The target was a PbsX family transcriptional regulator from Pseudomonas, possibly a single domain of the protein. Its site was largely helical, with hydrophobic side chains bordered by polar and charged ones and by stretches of loop.

Target sequence: MNLNAAFAQALKKLRTRRGLTQERFALATSTSYMSQLERGLKNPTLEKVEHLAAIMDIHPASLLIQCYLERSSCEDIELLFEKIRFDLAP

Starting design, a 64-residue minibinder with two helices joined by an acidic loop: SSKEEIIERIKEALYPFLLEWVLNNNNDDDDDDSFSSLSEEEIEREVEELLSIFVDFFYELLDG

All structures and effects on binding described here came from computation, not from measurement. Each variant was built on and compared with the best design so far, called the reference.

## Variant 1

I10V+F54Y was predicted to bind far worse than the starting design. Binder Ile10 had rested on target Ile84, and binder Phe54 on target Ala61, Leu64 and Ile65. Valine shortened one hydrophobic contact while tyrosine brought a hydroxyl to the other. Either could have hurt, and the variant could not be placed reliably on the target.

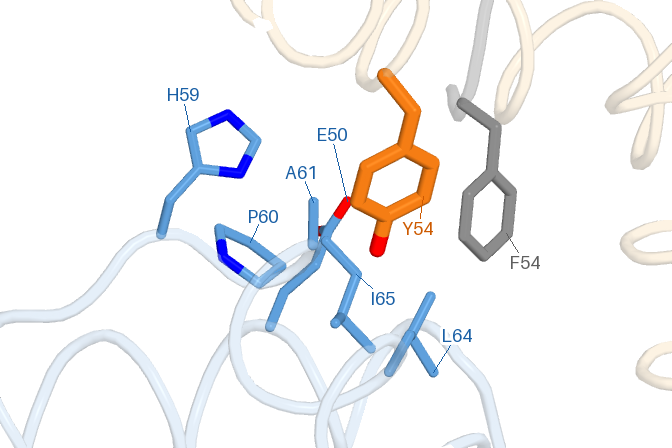
F54Y beside target Ala61, Leu64 and Ile65, with the old side chain gray, the new one orange and target residues blue. These views use one predicted model apiece and draw its polar contacts as dashes; a bond that most other predictions lack is treated as absent in the text.

## Variant 2

E20K+F54I underperformed by a wide margin in silico, with no trustworthy binding geometry. Binder Glu20 had formed a salt bridge with target Arg71, which lysine would be expected to repel. Isoleucine kept binder position 54 hydrophobic, but its branch near the backbone may have suited the patch around target Leu64 poorly.

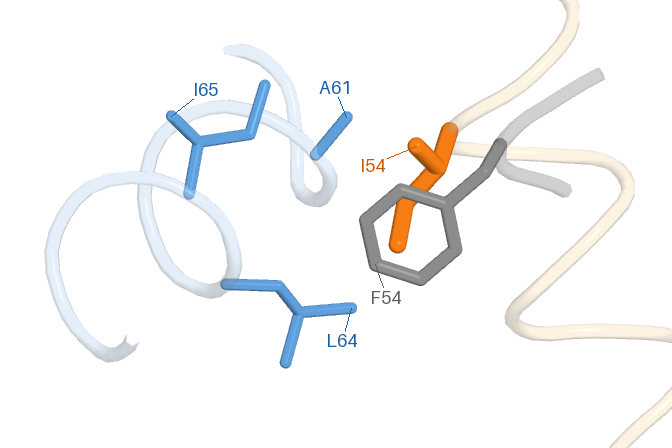
F54I with target Ala61, Leu64 and Ile65.

## Variant 3

F17E+N24Y was predicted to bind much worse, and its placement was uncertain. Binder Phe17 had lain among target Leu3, Cys67, Tyr68 and Arg71, where glutamate would put a charge against mostly nonpolar surface. Tyrosine also replaced the small amide of binder Asn24, which had hydrogen-bonded to target Asn4.

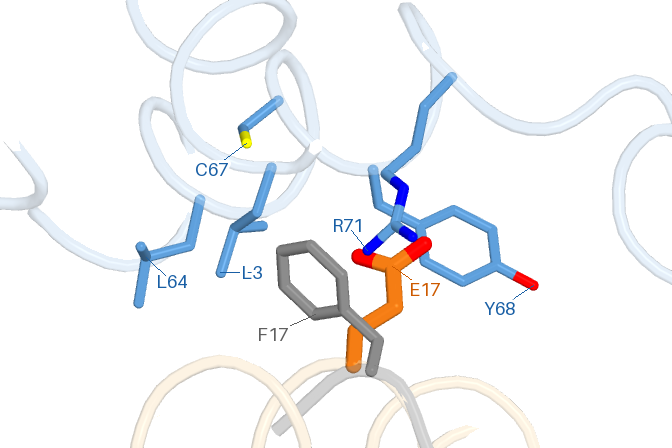
F17E near target Leu3, Cys67, Tyr68 and Arg71, with the variant laid onto the earlier design's pose.

## Variant 4

F17Q+N25Y heavily underperformed in silico and gave no dependable complex. Glutamine carried no charge, yet still removed the ring of binder Phe17 from target Leu3 and Tyr68. Binder Asn25 had hydrogen-bonded to the backbone of target Pro44 and Thr45, where tyrosine may have been too bulky.

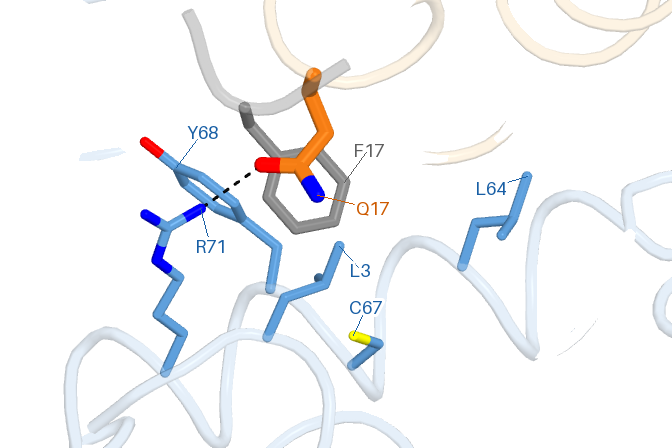
F17Q with target Leu3, Cys67, Tyr68 and Arg71.

## Variant 5

R9A+L61M was predicted to bind about as well as the reference. Binder position 9 only grazed target Leu80, whether arginine or alanine. Methionine at binder position 61 met target Leu88 as leucine had, so the interface changed little. Neither swap was kept.

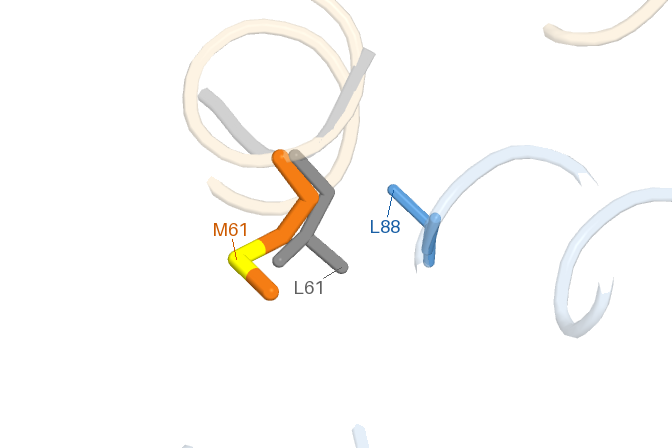
L61M next to target Leu88.

## Variant 6

With W21F+F54Y, the binder was predicted to bind far worse and lacked a credible pose. Binder Trp21 had nestled among target Leu3, Phe7, Asn43, Pro44, Val49 and Leu64, hydrogen-bonding to the Pro44 backbone. Phenylalanine is smaller and has no ring NH to donate. However, F54Y had also been in variant 1, so the loss could not be pinned on W21F.

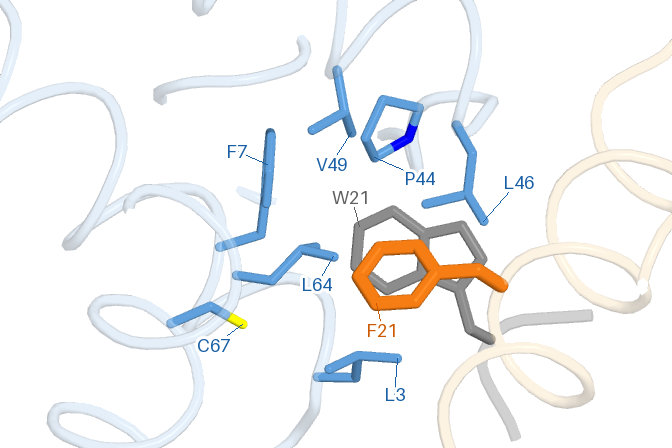
W21F among target Leu3, Phe7, Pro44, Val49 and Leu64.

## Variant 7

F17V+F57I underperformed severely in silico, leaving the binder's position unresolved. Binder Phe17 had covered the patch around target Tyr68, and binder Phe57 had touched target His59, Ala61 and Ile65. Both replacements were hydrophobic but smaller and beta-branched, which suggested that size or shape mattered at one or both positions.

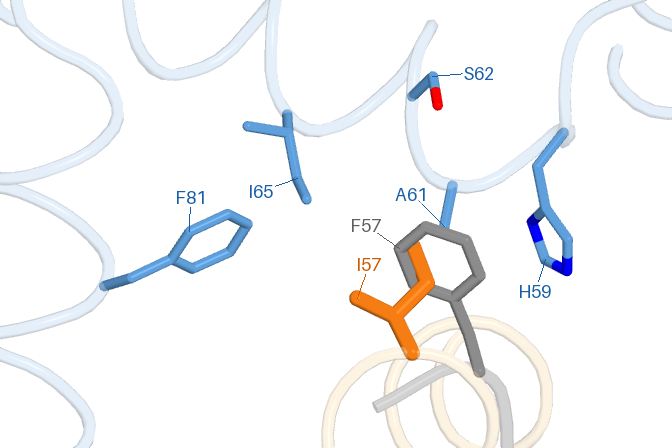
F57I with target His59, Ala61 and Ile65.

## Variant 8

A13E+F54L outperformed the starting design in silico and became the reference. Binder Ala13 had touched target Ile77, whereas Glu13 hydrogen-bonded to target Tyr68. Binder Leu54 retained the old contacts with target Ala61, Leu64 and Ile65, so a ring was not required there. Leucine lacks both tyrosine's hydroxyl and isoleucine's beta branch and may have fitted better, though no variant tested these swaps alone.

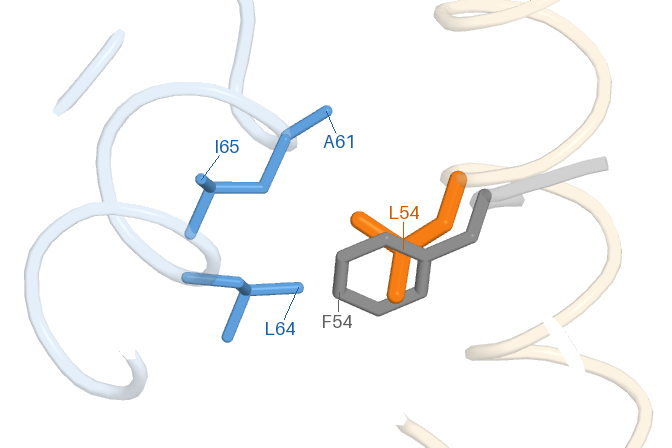
F54L against target Ala61, Leu64 and Ile65.

## Variant 9

I10L+D28Q was predicted to bind better, and both swaps were carried forward. Binder Ile10 had by then only skimmed target Phe81 and Ile84, while Leu10 settled against both and against Leu80. In the binder's loop, Asp28 had hardly reached target Asn43. The longer Gln28 hydrogen-bonded to that residue's backbone and lay along target Lys42. Either of these firmer contacts could have contributed.

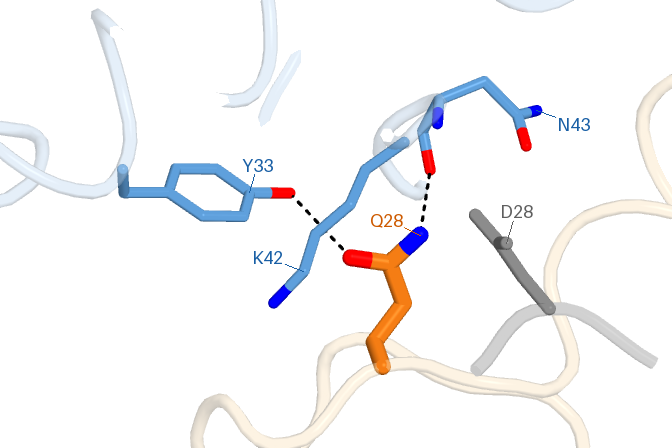
D28Q near target Lys42 and Asn43, with the old binder laid onto the new pose.

## Variant 10

The next pair, D32E+L50M, outperformed the reference in silico and replaced it. Binder Asp32 had made no lasting contact, but Glu32, one methylene longer, hydrogen-bonded to target Thr29 and Ser30 and leaned on Tyr33. Binder Met50 kept leucine's contact with target Leu46 and extended to Leu64. Binder Asp30 also gained a salt bridge with target Lys42. Added reach plausibly helped at one or both swapped positions.

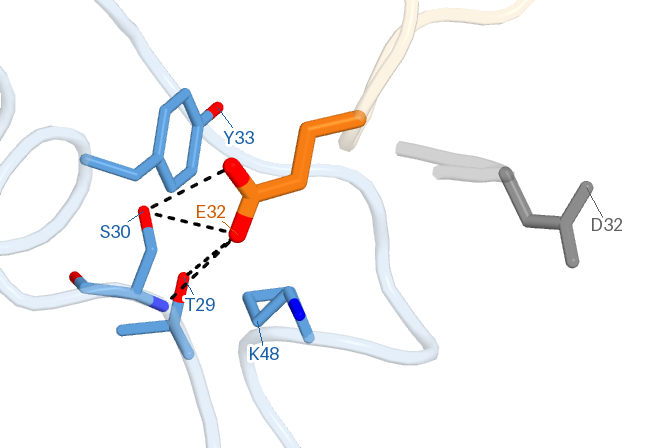
D32E with target Thr29, Ser30, Tyr33 and Lys48, the old binder laid onto the new pose.

## Variant 11

E5L+M50Q was predicted to bind far worse. Binder position 5 merely brushed target Leu88 before and after. Binder Gln50 still met target Leu46 but lost methionine's contact with Leu64. A polar amide against these leucines seemed the likelier cause, although the swap was not isolated and some contacts elsewhere also shifted.

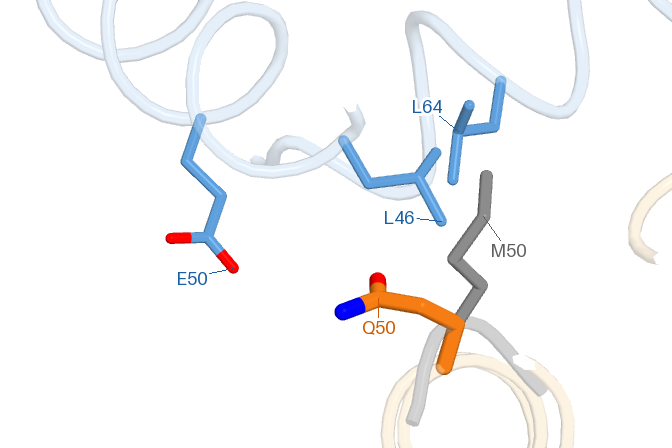
M50Q beside target Leu46, Glu50 and Leu64.

## Variant 12

L14I+E32T performed on a par with the reference in silico and was not adopted. Binder Ile14 touched target Tyr68 just as leucine had. Binder Thr32 gave up glutamate's hydrogen bonds to target Thr29 and Ser30 and scarcely reached Tyr33. Those bonds therefore appeared dispensable, unless gains elsewhere made up for them.

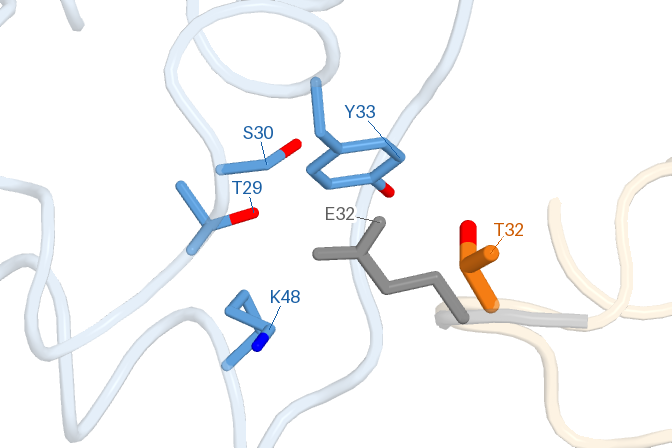
E32T with target Thr29, Ser30, Tyr33 and Lys48.

## Variant 13

L14F+N25V was predicted to bind better and became the new reference. Binder Leu14 had contacted target Tyr68, and the larger Phe14 added Ile65 and Leu80. Binder Val25 traded asparagine's hydrogen bonds with target Asn43 for nonpolar contact with Asn43 and Thr45, while binder Asn24 lost its bond to target Asn4. Wider hydrophobic coverage may have outweighed the lost polar contacts.

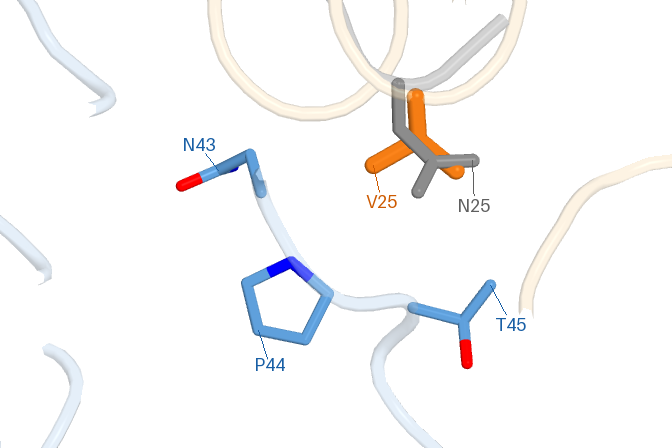
N25V against target Asn43, Pro44 and Thr45.

## Variant 14

W21H+Q28Y underperformed in silico. Binder His21 kept the hydrogen bond to the backbone of target Pro44 and added bonds to Asn43, but fell short of target Val49, Leu64 and Cys67, which tryptophan had reached. Binder Tyr28 lost glutamine's bond to the target Asn43 backbone, and the salt bridge from binder Asp30 to target Lys42 disappeared. A less well filled pocket and a looser loop could each have contributed.

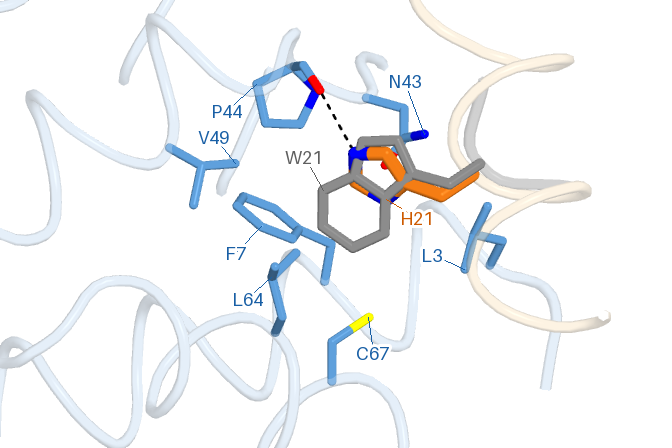
W21H among target Leu3, Phe7, Asn43, Pro44, Val49, Leu64 and Cys67.

## Variant 15

E13L+F17I was predicted to bind worse. Binder Leu13 exchanged glutamate's hydrogen bond to target Tyr68 for nonpolar contact with Tyr68 and Leu80. Binder Ile17 touched the same target residues as phenylalanine, Leu3, Cys67 and Tyr68, so the contacts alone revealed no defect there. Still, every variant that replaced Phe17 had lost ground, consistent with a preference for its broad, flat ring.

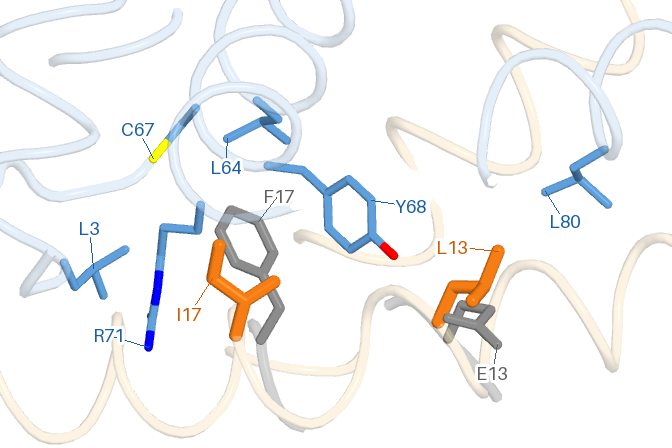
F17I and E13L with target Leu3, Cys67, Tyr68 and Leu80.

## Variant 16

D30P+S34G left predicted binding essentially unchanged, and the reference stayed. Binder Pro30 lost aspartate's salt bridge with target Lys42 and its contact with Tyr33, while binder position 34 remained at the fringe of target Thr45. The backbone of binder Asp29 picked up a hydrogen bond to target Lys42, so the loop may have compensated by rearranging.

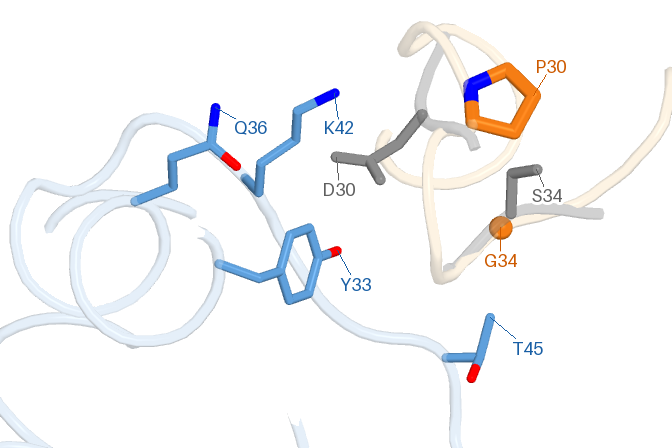
D30P and S34G near target Tyr33, Lys42 and Thr45.

## Variant 17

F57L+L62K underperformed the reference in silico. Binder Leu57 stayed against target His59 and Ala61 but exchanged Ile65 for Ile77. Binder Leu62 had rested on target Phe81, whereas Lys62 left it and made only glancing contact with the like-charged Arg85. Binder Leu10 also lost target Leu80 and Phe81, suggesting that the pair weakened a shared hydrophobic cluster.

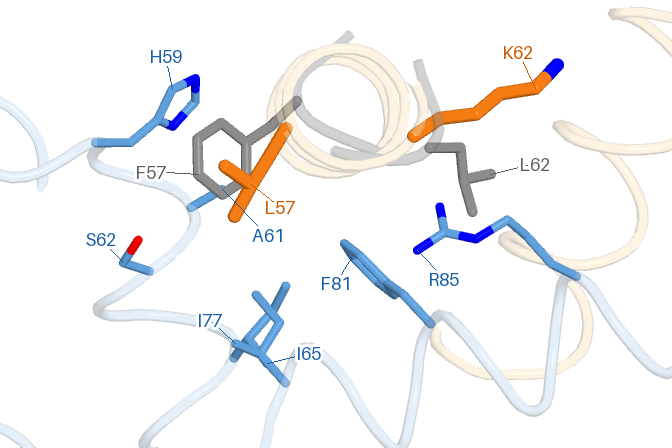
F57L and L62K with target His59, Ala61, Ile65, Ile77, Phe81 and Arg85.

## What the predictions favored

The best design was variant 13, which carried I10L+A13E+L14F+N25V+D28Q+D32E+L50M+F54L. It was predicted to bind far better than the starting design, and its interface was modelled with confidence.

Final sequence: SSKEEIIERLKEEFYPFLLEWVLNVNNQDDDEDSFSSLSEEEIEREVEEMLSILVDFFYELLDG

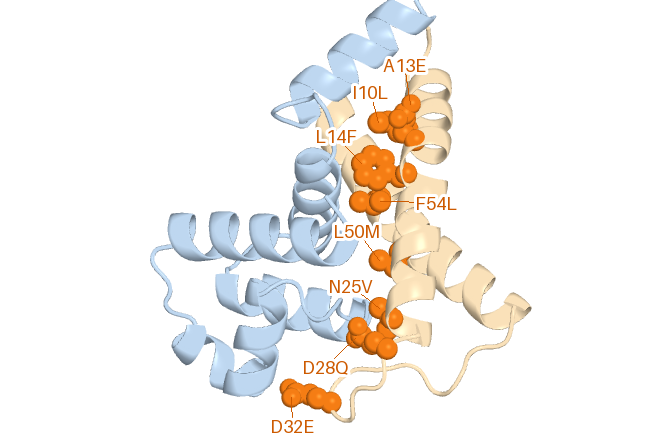
The whole final complex, with the target pale blue, the binder pale orange and side chains that differ from the start as orange spheres.

Because swaps came in pairs, preferences at single positions remained inferences. On the binder's first helix, the predictions favored large aromatics: Trp21 in the pocket lined by target Leu3, Phe7, Pro44, Val49 and Leu64, Phe17 against target Cys67 and Tyr68, and Phe14 spanning target Ile65, Tyr68 and Leu80. Binder Leu10 covered target Leu80, Phe81 and Ile84, and binder Val25 lay against target Asn43 and Thr45.

On the second helix, they favored a continuous hydrophobic face: binder Met50 at target Leu46 and Leu64, binder Leu54 and Phe57 at target Ala61 and Ile65, and binder Leu62 at target Phe81.

The favored polar groups sat at the rim, with binder Glu13 bonding to target Tyr68, binder Glu20 paired with target Arg71, and binder Gln28 reaching the target Asn43 backbone. Binder positions 30, 32 and 34 appeared more forgiving.

The changes to avoid, as predicted, were smaller residues at binder positions 17, 21 and 57, polar or charged ones at 17, 50 and 62, tyrosine or isoleucine at 54, and a positive charge facing target Arg71.